Q: What surface of the target, a Burkholderia integrase, does the binder cover?

Target: MNAHLFRVGKVWHYRFQINGARVQRSTRETVKHRAEAVAERAYRQARLWARGDAPVPTLRELVQEWLAAHESIRSRAYIRNVDTFGRLHLYGLADVMVDELTTPLVETAMLAHRRAHAAASVNHWLNLLKVVCK

Starting binder: HHHHGMSPELEAELERLFARALELDKDGSAAAYREIRATFREIIRLADEAGVSLEDLANWAMDEGEKAGNESIANIFIRVLAEYREEHGHHHH

The two are predicted to dock like this:
Amino acid sequence: MNAHLFRVGKVWHYRFQINGARVQRSTRETVKHRAEAVAERAYRQARLWARGDAPVPTLRELVQEWLAAHESIRSRAYIRNVDTFGRLHLYGLADVMVDELTTPLVETAMLAHRRAHAAASVNHWLNLLKVVCK
Amino acid sequence: HHHHGMSPELEAELERLFARALELDKDGSAAAYREIRATFREIIRLADEAGVSLEDLANWAMDEGEKAGNESIANIFIRVLAEYREEHGHHHH
Repeated sequence: MNAHLFRVGKVWHYRFQINGARVQRSTRETVKHRAEAVAERAYRQARLWARGDAPVPTLRELVQEWLAAHESIRSRAYIRNVDTFGRLHLYGLADVMVDELTTPLVETAMLAHRRAHAAASVNHWLNLLKVVCK
Repeated sequence: HHHHGMSPELEAELERLFARALELDKDGSAAAYREIRATFREIIRLADEAGVSLEDLANWAMDEGEKAGNESIANIFIRVLAEYREEHGHHHH
């Protein structure tokens, strides 16, 4: 963990430095492991920004960006399918930065989908994930 | 922290636009997302025209996201800002 966590009342805050500039913000989380995730994302995004690099989206954000870019290019039905995927079917992947997606994480989410939906739907789910992350 | 180059009138207008984006975020649709991005580009254009640095604007957006309890929308703003930065060769106004 490159960010320092501390509590203000029941709410976790983080602080870190980037190029000598101090960053300190509330996570708005009372649960430490959730606060650690917020802090780690914030630190990574701040480092990317400071280096002149593009921030890395979460999967949820990437789906929204994909939809915005493709709605005029793809059929209404296809756009609706990707929209449903992004709103309902990301499971534990939604807040994972897309370059931190791993095969085990994807397989866990795939199994969650398979438990709630027909087997044919799982192949469709995998195809949508592949298309968005391309 | 006070944001350099931002008059109270400008800040109020930017806050109004950011609040609109927060409201649109509740929708979750592709149309709402496009409006959010358009709104963020308007914020950036107004701030840039007023001479607000991209660094100050990034910090302002992170502050606004923190106040709203919406990390995700602040990160969307930073990505739109990074696109703007790339388009303009990292130049500050």

A: It spans a strand and loop at target R25 to R28, a helix bearing R41 and W49, the loop through P55 and P57, and a helix from E61 to A68. All structures and outcomes here are computed, not measured.

Q: Beginning with that binder as the incumbent, what do L54→I, A68→Q and R79→A do?

A: They are predicted to diminish binding sharply, leaving no reliable pose. Alanine cannot replace R79's salt bridge to target E65 or its packing on the prolines, though the three edits cannot be judged separately.

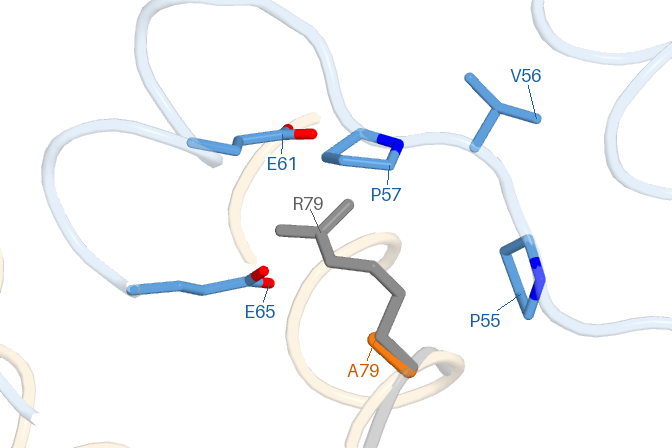
R79→A on the earlier pose near target P55, P57 and E65, with the old side chain gray, the new orange and target residues blue. These views use one predicted model apiece and draw its polar contacts as dashes; the description keeps to bonds found in a majority of the models.

Q: What about M62→D, G69→D and R85→S?

A: Predicted binding is greatly diminished, and placement becomes uncertain. M62 lies against target R25, while R85 hydrogen-bonds to the backbone of target W49 and D53. Serine probably cannot reach that far.

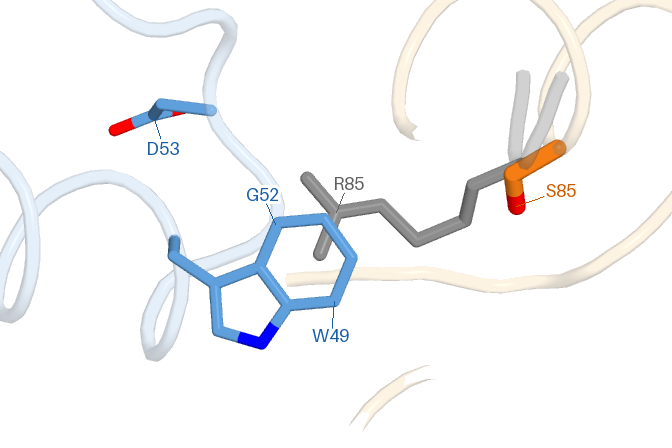
R85→S on the earlier pose, beside target W49, G52 and D53.

Q: And A30→L, R34→I and I76→R?

A: This mutant is predicted to boost binding and becomes the incumbent. Leucine extends position 30's packing from target L67 to A68, and R76 settles against target E61, a suitable partner for a positive side chain. These gains may outweigh losing R34's salt bridge to target E71.

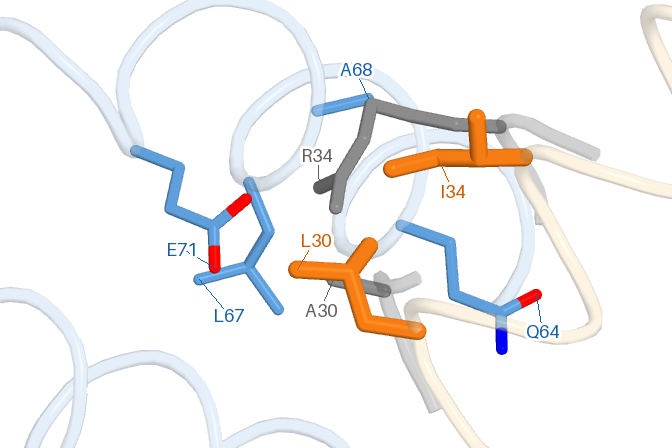
A30→L and R34→I beside target L67, A68 and E71.

Q: How do I34→M, E66→D and A68→V fare?

A: They are predicted to diminish binding. M34 rests on target A68, and V68 makes no lasting contact. D66 pairs with target R25 but loses glutamate's hydrogen bonds to target S26 and R28, perhaps because it is shorter.

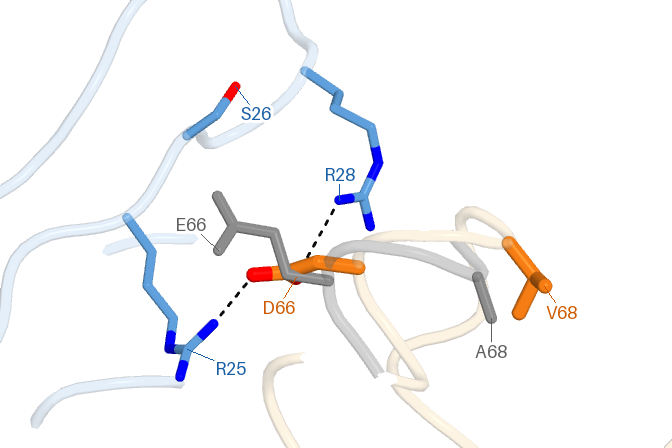
E66→D and A68→V near target R25, S26 and R28.

Q: What follows from S29→N, L30→K and L81→A?

A: The mutant is predicted to diminish binding substantially. K30 gains a salt bridge to target E71, but A81 no longer reaches target W49, and R85 loses hydrogen bonds nearby. Uncovering the tryptophan may be the main cost.

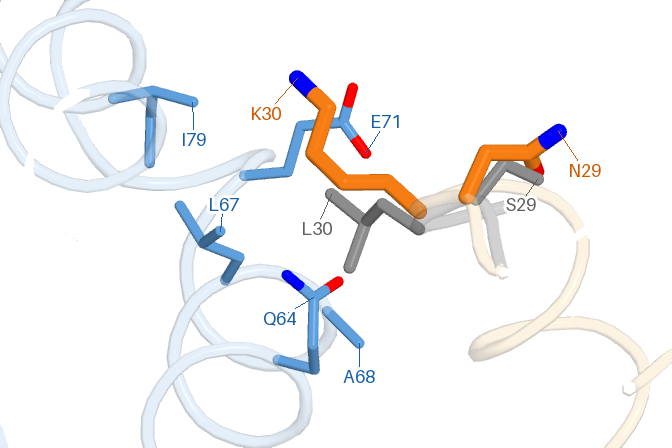
L30→K and S29→N near target Q64, L67 and E71.

Q: Take N59→D, E66→Q and G69→Y.

A: Modelled binding diminishes steeply, with no dependable pose. In the incumbent, N59 and E66 hold the target's R25 to R28 stretch. Glutamine removes a charge suited to those arginines, and tyrosine may crowd the binder's loop.

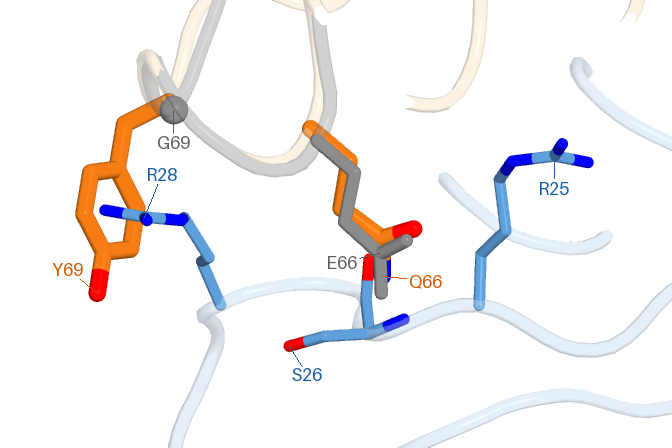
E66→Q and G69→Y on the earlier pose, near target R25, S26 and R28.

Q: What of Y33→F, E55→D and E86→K?

A: A boost in binding is predicted, so all three carry forward. F33 keeps tyrosine's packing on target Q64 and E65 and adds A68, plausibly a better fit without the hydroxyl. D55 preserves the hydrogen bond to target W49, and position 86 has no lasting contact. No edit can be credited alone.

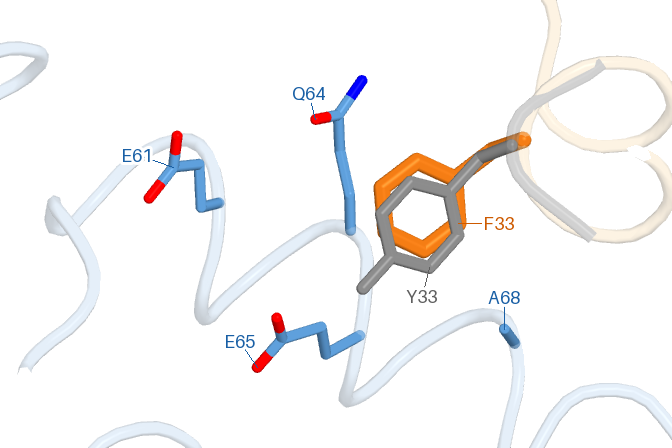
Y33→F against target Q64, E65 and A68.

Q: Next, A58→Q, N59→D and I78→L?

A: These are predicted to diminish binding heavily, and no clear pose emerges. A58 and I78 both lie against target W49, where a larger polar residue or different branching may fit poorly.

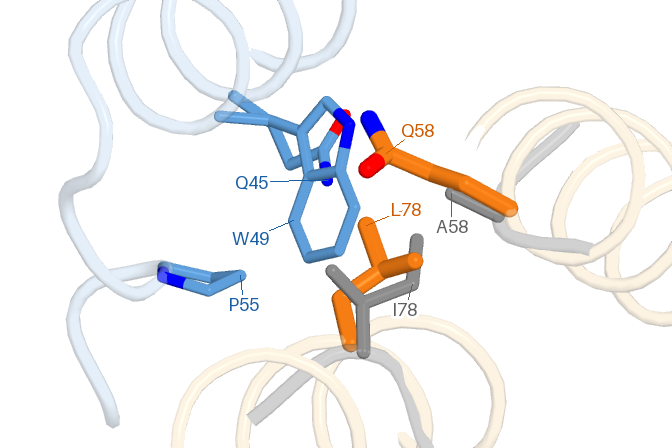
I78→L and A58→Q on the earlier pose, around target W49 and P55.

Q: How about F33→S, I34→F and M62→R?

A: Binding is predicted to diminish markedly. Serine only grazes target Q64, giving up the ring's packing, and F34 merely brushes target A68 and E71. R62 puts a positive charge beside target R25, probably causing repulsion.

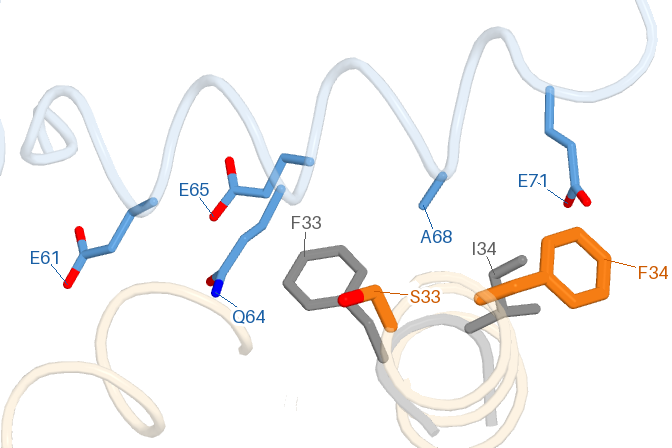
F33→S and I34→F near target Q64, E65, A68 and E71.

Q: What happens with D63→L, R79→H and A82→K?

A: Predicted binding diminishes drastically, without a trustworthy pose. Leucine cannot keep D63's salt bridge to target R25, and histidine is a poor substitute for R79, which now bridges to target E61 and E65. Lysine may also crowd target A54.

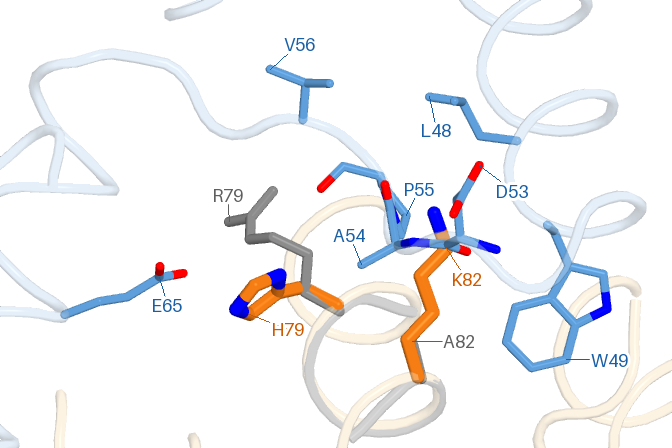
R79→H and A82→K on the earlier pose, near target A54, P55 and E65.

Q: And L54→E, E71→R and N75→D?

A: A large loss of binding is predicted, with placement unresolved. Binder E71 pairs with target R41, so arginine would bring like charges together. Glutamate at 54 also replaces a nonpolar neighbor of target W49.

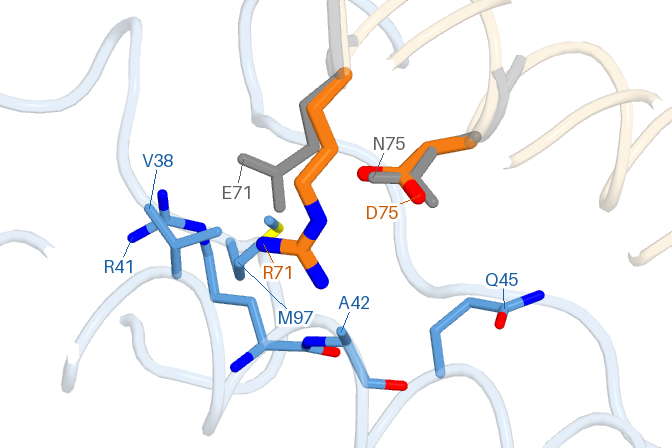
N75→D and E71→R on the earlier pose, near target R41 and Q45.

Q: Consider E71→K, L81→F and R85→Q.

A: They too are predicted to diminish binding severely, yielding no firm pose. Lysine reverses the charge facing target R41, and glutamine probably cannot reproduce R85's bonds to the backbone of target W49, G52 and D53.

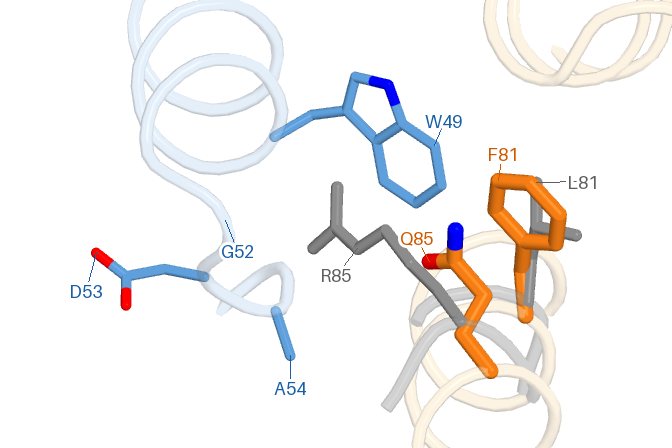
R85→Q and L81→F on the earlier pose, beside target W49, G52 and D53.

Q: What do G69→Y, L81→M and R85→F give?

A: Much diminished binding is predicted, and no convincing pose. Methionine keeps position 81 nonpolar beside target W49, but phenylalanine's ring cannot donate R85's hydrogen bonds, a plausible cause.

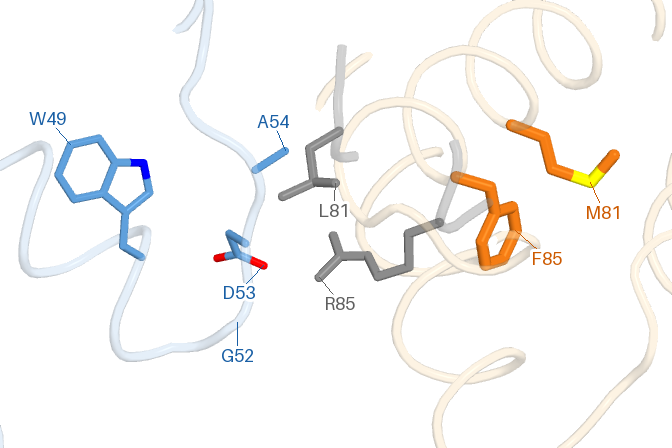
R85→F and L81→M near target W49, G52 and D53.

Q: Now F33→L, E66→K and R79→K?

A: The mutant is predicted to diminish binding greatly and has no settled pose. K66 would face target R25 and R28 with like charge, and leucine offers less packing surface than F33. Lysine keeps R79's charge, but its own effect is hidden by the other edits.

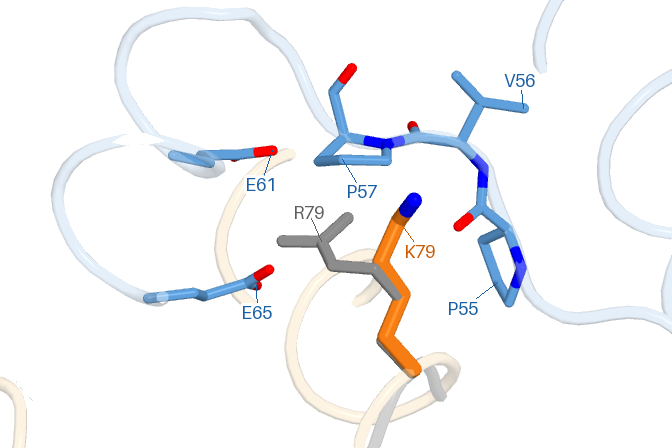
R79→K on the earlier pose, near target P55, P57, E61 and E65.

Q: How do D55→T, M62→W and I78→L compare?

A: They diminish predicted binding considerably. W62 adds packing on target A46, yet T55, L78 and the unchanged L54 all lose hold of target W49, and N59 loses its bond to target R25. The bulky ring may displace its helix.

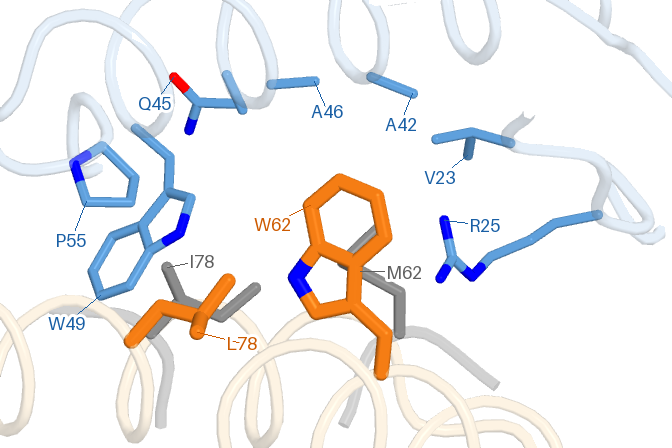
M62→W and I78→L among target R25, A46, W49 and P55.

Q: What about D55→K, E66→F and R79→E?

A: Binding is expected to diminish sharply, with no credible pose. E79 would face target E61 and E65 with like charge, while the other edits remove acidic groups that bond to target W49 and S26.

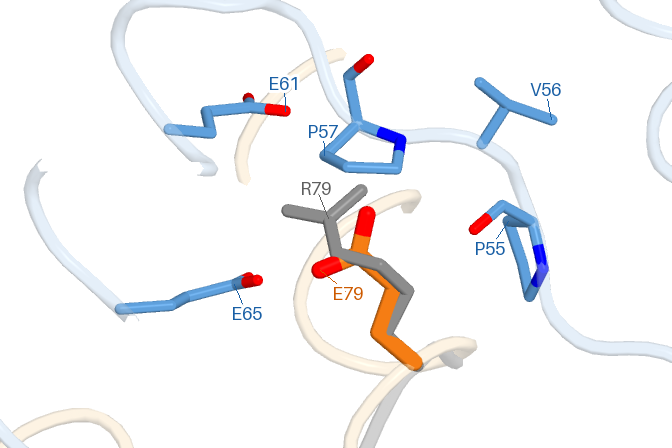
R79→E on the earlier pose, near target P57, E61 and E65.

Q: And L30→P with D55→K and E66→F?

A: This is also predicted to diminish binding strongly, though a pose survives. F66 lies on target S26 and R28 but loses the S26 hydrogen bond. K55 and L54 leave target W49, and F33 slips off target E65 and A68, perhaps because proline disturbs its helix.

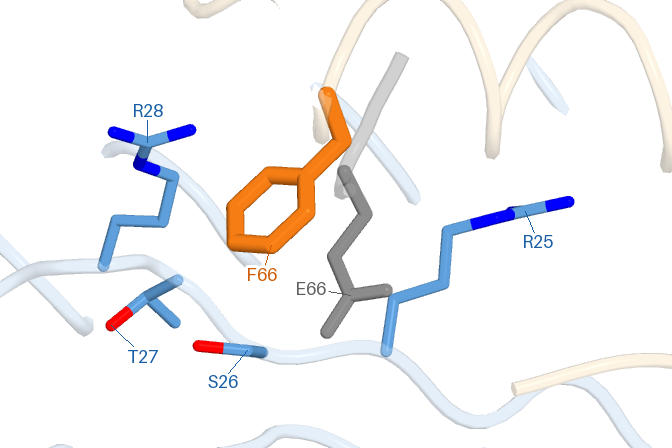
E66→F beside target R25, S26 and R28.

Q: What comes of L30→F, I78→A and L81→Q?

A: Predicted binding is far diminished, and the binder sits differently. F30 moves from target L67 to A54, P57, E61 and E65, while A78 and Q81 make no lasting contact. Losing nonpolar cover on target W49 may permit the shift.

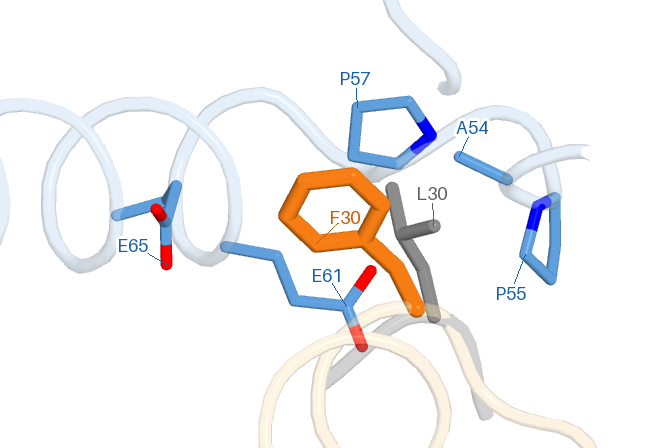
L30→F near target A54, P57, E61 and E65, with the old binder laid onto the new pose.

Q: And N59→Q, D63→Y and R79→V?

A: They are predicted to diminish binding steeply, leaving the pose uncertain. Tyrosine cannot form D63's salt bridge to target R25, nor valine those of R79 to target E61 and E65, so charge pairing probably suffers at both sites.

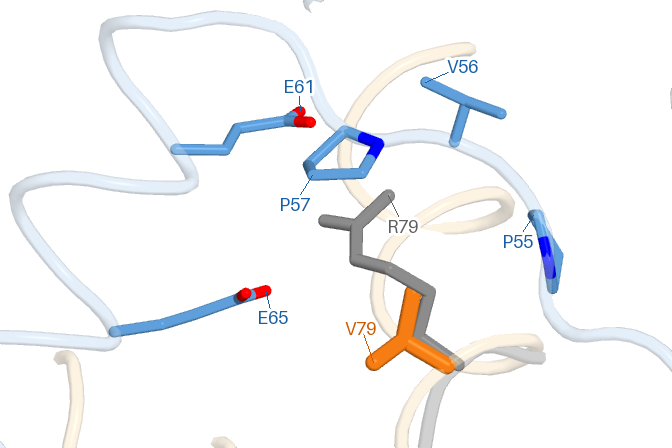
R79→V on the earlier pose, near target P55, P57, E61 and E65.

Q: Which design is best overall?

A: The incumbent carrying A30→L, Y33→F, R34→I, E55→D, I76→R and E86→K. Its predicted binding is far stronger than the starting binder's, and its interface is modelled with confidence.

Final binder: HHHHGMSPELEAELERLFARALELDKDGSLAAFIEIRATFREIIRLADEAGVSLDDLANWAMDEGEKAGNESIANRFIRVLAEYRKEHGHHHH

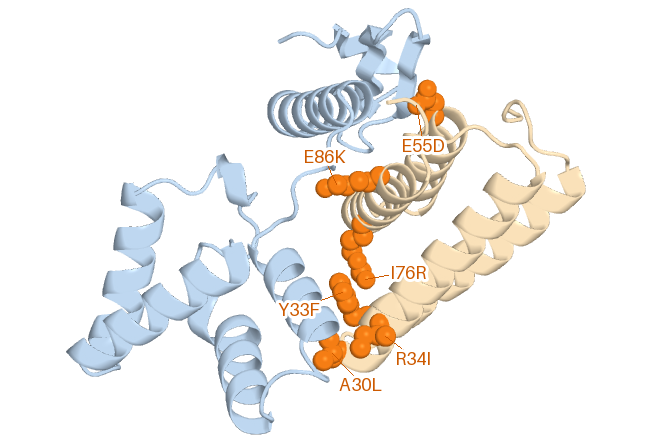
The whole final complex, with the target pale blue, the binder pale orange and side chains changed from the start as orange spheres.

Q: So what does this target want from a binder?

A: The predictions favor nonpolar cover for target W49 from binder L54, A58, I78 and L81, with a hydrogen bond from an acid at 55 and R85 reaching the adjoining backbone. They also favor nonpolar L30, F33 and I34 along the target helix from Q64 to A68.

Around these patches, they favor complementary charge: binder D63 and E66, alongside M62, at target R25; binder E71 at target R41; and binder R79 at target E61 and E65.

They disfavor placing like charges together, shortening 33, 66, 79 or 85, and stripping packing from target W49. Because the edits come in groups, each preference remains an inference.